The target was an MPN domain-containing protein from Bacillota, possibly a single domain of it: MIIKLKDELYQKLLNHTQAEFPNEACGLVAGVITDDEIEVKEVYTMTNLDASAEHFTMDPKEQFAVVKEVRNKGYDLIGNYHSHPFTPSRPSEEDKRLAYDEDAIYFILSLKDEDPVLKAFSIKEQKDVTQVEIELI

The starting design was a 93-residue helical minibinder: MKEERFNMIAISFLLQLVFKLGELVESKSSDDEIDEYLDIMREYVEELDFPDEDKELLFKLIEEVRENKDEDAVKKLIMIIKKYMKRKRKKRR

In silico complex, binder last:
Amino acid sequence: MIIKLKDELYQKLLNHTQAEFPNEACGLVAGVITDDEIEVKEVYTMTNLDASAEHFTMDPKEQFAVVKEVRNKGYDLIGNYHSHPFTPSRPSEEDKRLAYDEDAIYFILSLKDEDPVLKAFSIKEQKDVTQVEIELI
Amino acid sequence: MKEERFNMIAISFLLQLVFKLGELVESKSSDDEIDEYLDIMREYVEELDFPDEDKELLFKLIEEVRENKDEDAVKKLIMIIKKYMKRKRKKRR
Repeated sequence: MIIKLKDELYQKLLNHTQAEFPNEACGLVAGVITDDEIEVKEVYTMTNLDASAEHFTMDPKEQFAVVKEVRNKGYDLIGNYHSHPFTPSRPSEEDKRLAYDEDAIYFILSLKDEDPVLKAFSIKEQKDVTQVEIELI
Repeated sequence: MKEERFNMIAISFLLQLVFKLGELVESKSSDDEIDEYLDIMREYVEELDFPDEDKELLFKLIEEVRENKDEDAVKKLIMIIKKYMKRKRKKRR
């Protein structure tokens, strides 16, 4: 399983996370899922209601609007993203605890170091983390 | 296929929303904030393929929270949604 992410969508995600620094940014990711690959088609930036560097809560009105739009476009909901302003790109204990959908992909962009680091994860049983490869295209 | 994956992700969003609702009720947040969450929960229930009897119970419990700020109703909402999620997951396996 490999994730194909166009540079323009990566930049949209990155720009959002940089604009929200030092708060966590969050959003949703949609596209087309096949047996071999996940192709990202849309990145939906969202409001983090917590205004926090350490946790996020997506605006529920925005979240539901995206859910309906993704269904109407015939895309798959791939998962979500959030940023770590001061910590590495890996799921925190809270991130794992909140991973109720085992099929979702959790994207984490770290701004801890000079160069941003985006990683994607599959989380099973709210504890078993597997990294999923991203190919920037 | 796509419909099942969509439903699983949307159910997980609904579950997160109900957990947040529980926090708002426990902390005695404003009626307006609680009502916003309840209204969005109704939209999720309408969008998902709950059995009719579960939909009716979910709607009743949502109104019990709106009217009485009933923490037990929130717990029942969580139970019904988790049960539905568990059934959908078994169907896929």

The site on the target included a helix bearing Pro60, Lys61, Gln63, Phe64, Val67 and Arg71, and the strand residues Leu28 and Leu77. Loops supplied Asp50, Thr57 and a stretch in which Tyr100 preceded the acidic Asp101, Glu102 and Asp103. The binder met this surface mainly with its first two helices. All structures and binding effects described here came from computation, not experiment. Each design was made from, and compared with, the best one so far, called the parent.

The first design combined R5H, M8Q, L17F and E43K. Binder Arg5 had touched target Ile33 and Asp103 and hydrogen-bonded to the target backbone, while binder Met8 grazed target Asp101. Binder Leu17 and Glu43 had rested on target Pro60 and Phe64, respectively. With these replacements, predicted binding came out weaker than for the parent. His5 held no steady contact, and binder Arg92 lost its salt bridge to target Asp103, whereas the other three positions kept their partners. Losing the long arginine was a plausible cause, though it was not tested alone.

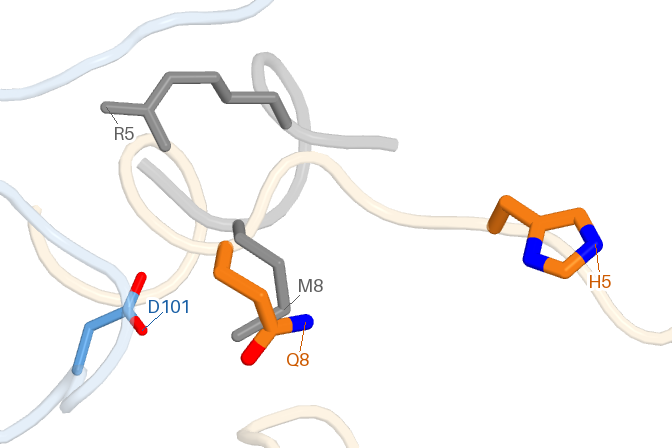
R5H and M8Q near target Asp101, with the old binder laid onto the new pose, old side chains in gray, new ones in orange and the target's in blue. Throughout, dashed lines are the polar contacts of just the one model drawn; some don't hold up in repeat predictions, and the text doesn't count them.

I9V, F13Y, Y37L and E47Q came next. Binder Ile9 had touched target Leu77, and Phe13 had sat among target Leu28, Gln63, Val67 and Leu77. Binder Tyr37 had met target Pro60, and Glu47 target Phe64 and Arg71. The variant was predicted to bind the target about as well, and the parent was kept. Tyr13 lost both target leucines and Gln47 lost the salt bridge to target Arg71, but Val9 added target Val67 and binder Arg5 paired with target Asp101. Gains and losses may have cancelled.

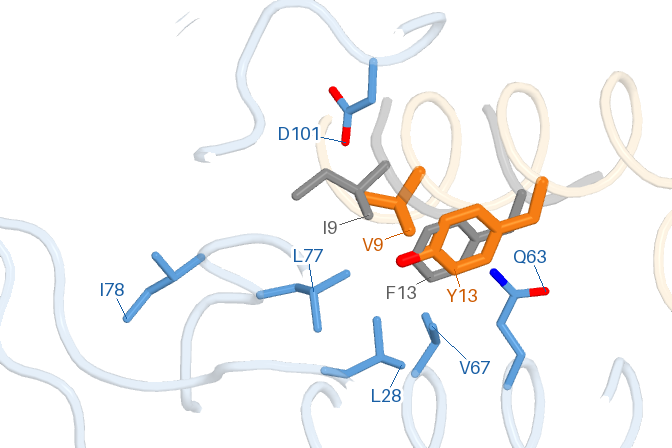
F13Y and I9V among target Leu28, Gln63, Val67, Leu77, Ile78 and Asp101.

F6A replaced a ring in the binder's first helix that had lain against target Val67 and Arg71. Modelled binding with F6A worsened. Alanine only brushed target Arg71, which suggested that the position needed a large side chain to cover the valine and the arginine's hydrocarbon stem.

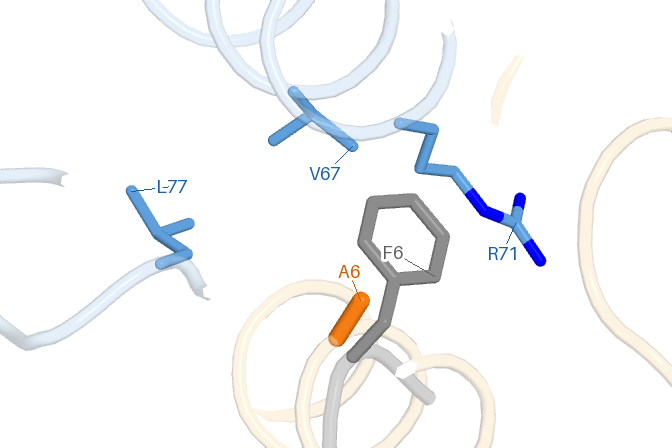
F6A beside target Val67, Arg71 and Leu77.

S12V and K20L also lay in the first helix, where Ser12 had scarcely reached target Tyr100 and Asp101, and Lys20 had skimmed target Asp50 and Thr57. By the prediction, this variant probably bound more strongly, and it became the parent. Val12 settled against target Tyr100 and Asp101, and Leu20 against target Pro60. Binder Met1 also gained contacts. Filling two loose spots with nonpolar side chains likely helped, although their shares could not be separated.

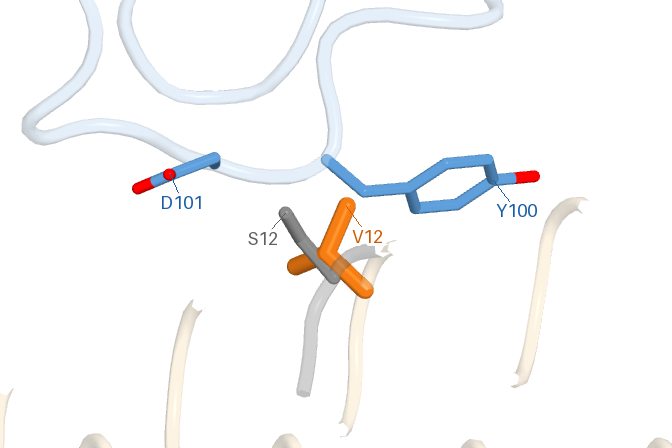
S12V beside target Tyr100 and Asp101.

M1Q and E3T altered the binder's amino terminus. Met1 had touched target Val70 and Arg71 and made a backbone hydrogen bond with target Tyr75, while Glu3 had formed a salt bridge with target Arg71. Within the binder, these changes decreased its computed affinity for the target. Neither new residue kept a steady contact, so either loss could have been responsible.

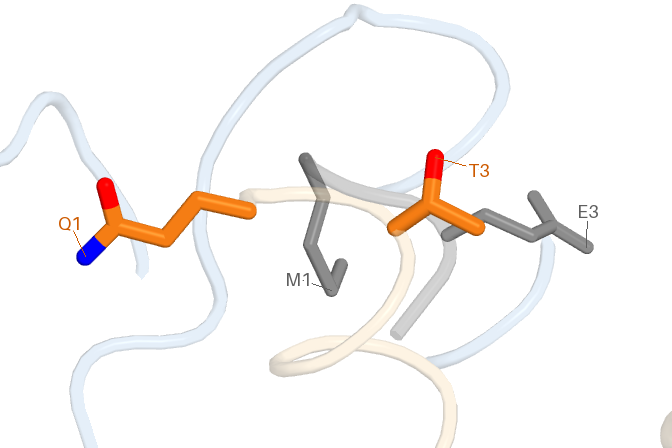
M1Q and E3T, with the old binder laid onto the new pose and no target residue near enough to draw.

L15E and L20M replaced two binder leucines, which had rested on target Tyr100 and Pro60, respectively. With this pair, predicted binding came out weaker than for the parent. Met20 kept target Pro60 and added Thr57, but Glu15 made no lasting contact, and binder Phe19 also left target Tyr100. Putting a charge into the nonpolar cover over that ring seemed the likelier fault.

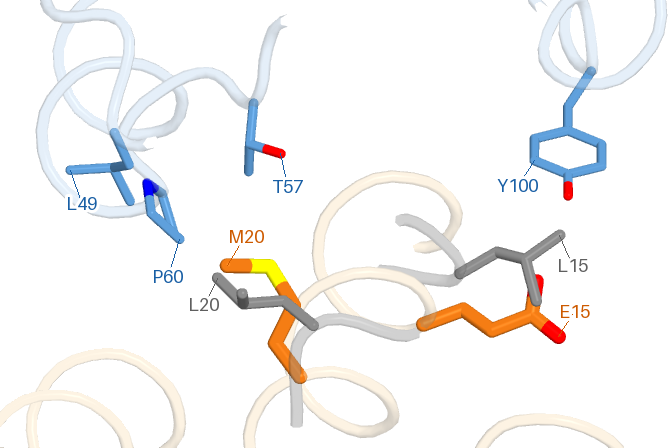
L20M and L15E with target Leu49, Thr57, Pro60 and Tyr100.

Another design carried I9L, E43H, R89H and R93K. In the parent, Ile9 had touched target Leu77, Glu43 had touched target Phe64, Arg89 had hydrogen-bonded to the backbone of target Tyr100, and Arg93 had no steady partner. The variant was predicted to bind the target far worse. His89 lost the hydrogen bond, while Leu9 and His43 kept their partners and Lys93 stayed free. The contacts did not explain so large a drop.

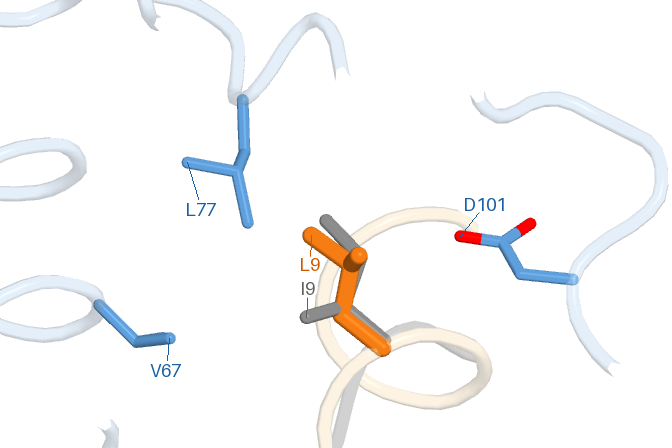
I9L with target Val67, Leu77 and Asp101.

M1I, F6I, V12I and F13L exchanged one nonpolar side chain for another at each position. Binder Met1 and Phe6 had gathered around target Arg71, Val12 had met target Tyr100 and Asp101, and Phe13 had reached target Leu28, Gln63, Val67 and Leu77. Computed binding with these replacements worsened. Ile1 came away, Ile6 kept only target Arg71 and Leu13 only target Val67, while Ile12 preserved the valine's contacts. The smaller side chains apparently could not span what the two rings had covered.

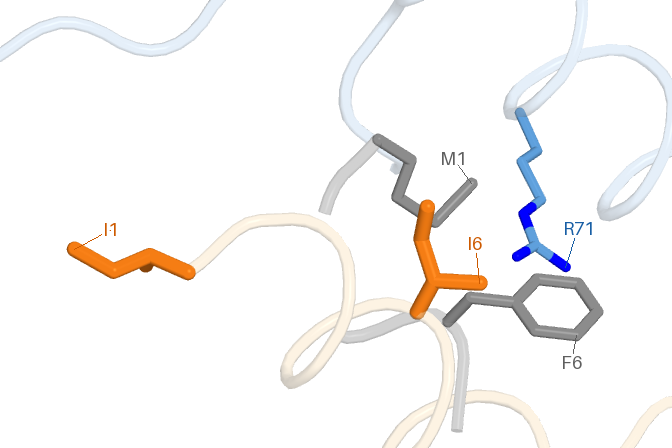
M1I and F6I near target Arg71, with the old binder laid onto the new pose.

R5H returned, this time with E36G. Binder Arg5 had paired with target Asp101 and touched Asp103, and Glu36, in the binder's second helix, had paired with target Lys61. In the model, the variant probably bound less strongly. His5 merely grazed target Asp76 and Leu77, and Gly36 had no steady partner. Both designs containing His5 thus suggested a need for a long cation near the acidic loop, though neither isolated it.

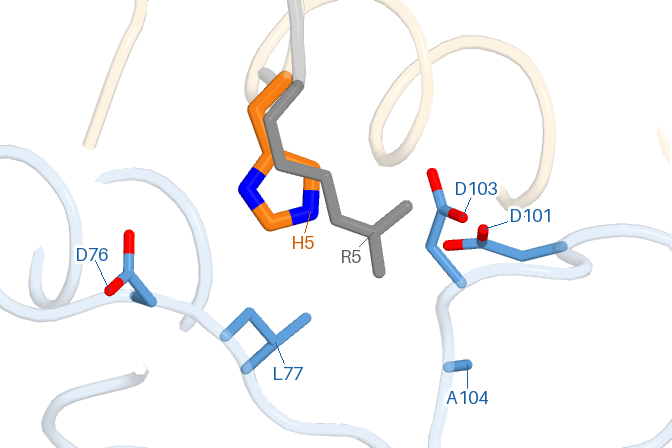
R5H with target Asp76, Leu77, Asp101, Asp103 and Ala104.

V12E and I40V replaced the binder valine lying on target Tyr100 and Asp101 and the isoleucine lying on target Lys61. These changes decreased the binder's predicted affinity for the target. Glu12 still touched target Tyr100 but brought its negative charge close to Asp101, while Val40 kept target Lys61 and added Pro60. Repulsion from the acidic loop was the simplest reading.

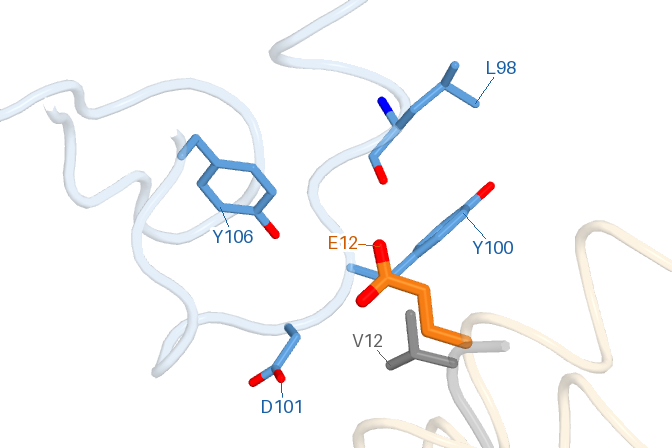
V12E with target Leu98, Tyr100, Asp101 and Tyr106.

E23R reversed the charge of a residue in the binder's first helix that had made no steady target contact. With E23R, predicted binding came out stronger than for the parent, and the replacement was carried forward. Arg23 formed a salt bridge with target Asp50 and a hydrogen bond with target Thr57. Its length and positive charge seemed to extend the interface to a loop that glutamate had left unused.

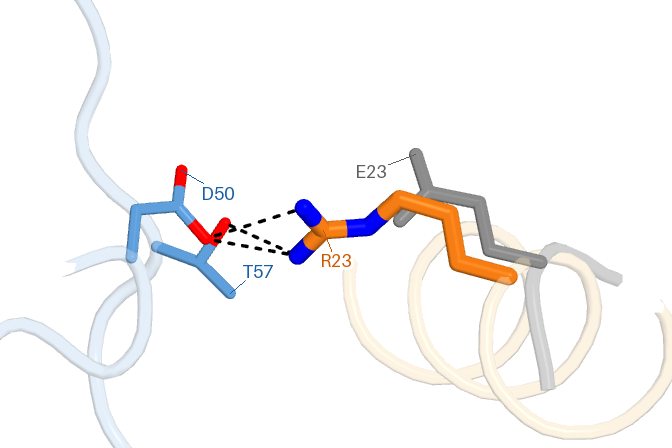
E23R beside target Asp50 and Thr57.

I9K and E43G changed the binder residues that had leaned on target Leu77 and Phe64, respectively. The variant was computed to bind the target worse. Lys9 kept target Leu77, hydrogen-bonded to its backbone and paired with target Asp101, while Gly43 hardly reached target Phe64 and binder Met1 lost its hold. The new polar bonds may not have repaid the cost of stripping water from a lysine in a largely nonpolar spot.

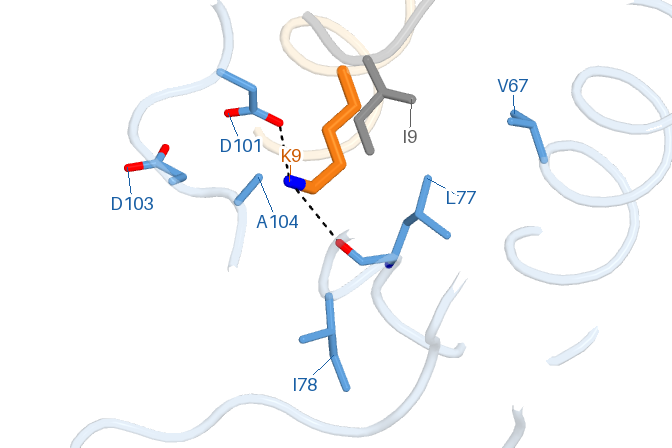
I9K with target Val67, Leu77, Ile78, Asp101, Asp103 and Ala104.

I9Y alone put a ring where binder Ile9 had met target Leu77. Predicted binding with I9Y worsened. Tyr9 touched target Val67 and Leu77 and hydrogen-bonded to target Gln63. However, binder Phe13 lost target Leu28 and Leu77, and binder Gln16 lost its own bond to target Gln63. The bulky ring appeared to gain contacts at its neighbours' expense.

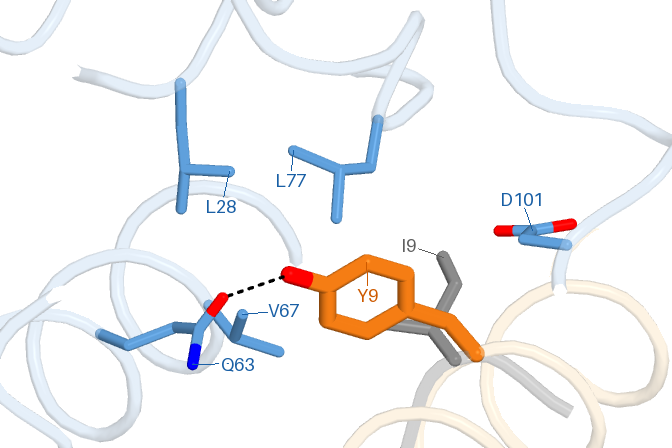
I9Y among target Leu28, Gln63, Val67, Leu77 and Asp101.

L20R replaced the binder leucine that by then lay on target Thr57 and Pro60. The L20R variant probably bound less strongly, according to the prediction. Arg20 gave up that packing to pair with target Asp50, and binder Arg23 lost both its bonds. The two arginines seemed to compete for one aspartate.

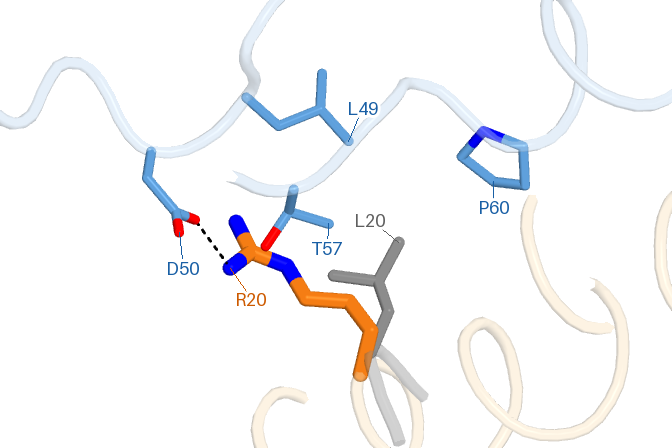
L20R with target Leu49, Asp50, Thr57 and Pro60.

F6E and I9K placed charges where binder Phe6 had covered target Val67 and Arg71 and binder Ile9 had touched target Leu77. Within the binder, these changes greatly decreased its modelled affinity for the target. The binder adopted a different pose, in which Glu6 had no steady contact and Lys9 only skimmed target Gly74. This nonpolar pair had likely helped to hold the first helix in place.

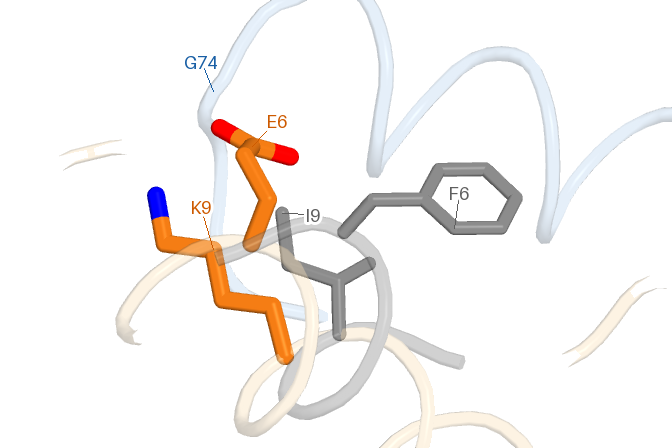
I9K and F6E near target Gly74, with the old binder laid onto the new pose.

E43G, E47L, F59M and M85I were tried together. Binder Glu43 and Glu47 had both touched target Phe64, the latter also pairing with target Arg71. Binder Phe59 had made no steady target contact, and Met85 had touched target Tyr100. With these replacements, predicted binding came out stronger than for the parent, and all four were kept. Leu47 lay on target Phe64, Gly43 and Ile85 made only glancing contacts, and Met59 made none. Binder Ile40 gained target Phe64, and binder Phe13 and Tyr44 gained target Val67, although Met1 lost its earlier contacts. A less charged second helix may have fitted the nonpolar patch better, but no single replacement could be credited.

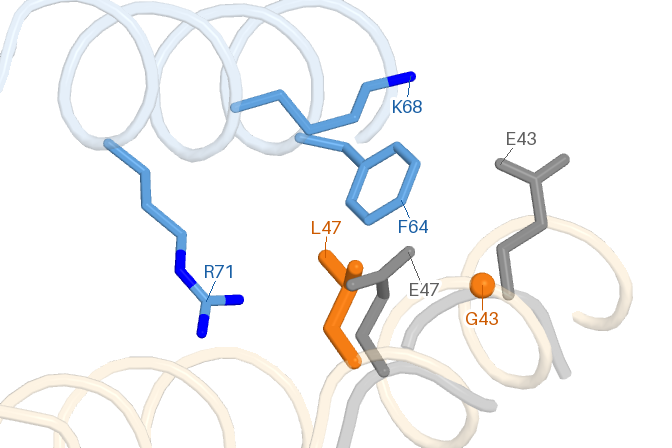
E47L and E43G with target Phe64, Lys68 and Arg71.

That design was the best overall, carrying S12V, K20L, E23R, E43G, E47L, F59M and M85I. It was predicted to bind far better than the start, and its interface was modelled with confidence.

Its sequence was: MKEERFNMIAIVFLLQLVFLLGRLVESKSSDDEIDEYLDIMRGYVELLDFPDEDKELLMKLIEEVRENKDEDAVKKLIMIIKKYIKRKRKKRR

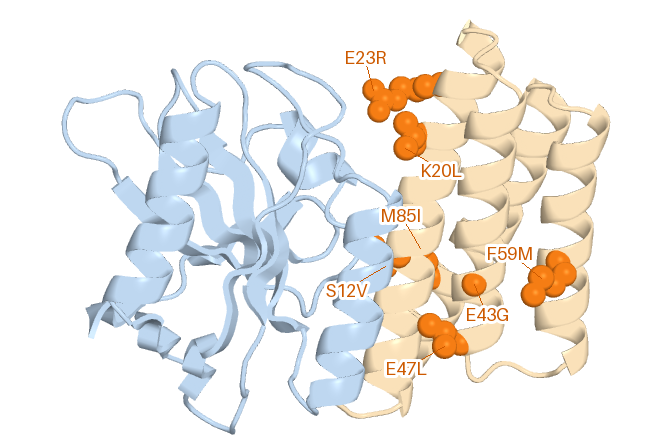
The whole final complex, with the target in pale blue, the binder in pale orange and the side chains that differ from the start as orange spheres.

The predictions favored a nonpolar face on the binder's first helix. Phenylalanines at positions 6 and 13 and a compact, branched residue at 9 covered the patch around target Val67 and Leu77. Binder Val12, Leu15 and Phe19 covered target Tyr100, and binder Leu17 and Leu20 covered target Pro60. On the second helix, Ile40, Tyr44 and Leu47 gave target Phe64 similarly hydrophobic partners.

Around this core, the predictions favored complementary charges, most clearly binder Arg23 facing target Asp50. With less direct support, they also favored binder Glu36 beside target Lys61, and arginines at binder positions 5 and 89 along the target's acidic loop. They argued against shrinking the phenylalanines, placing charge or a bulky ring at position 9, putting acids at 6, 12 or 15, and adding an arginine at 20 that competed for a partner already taken.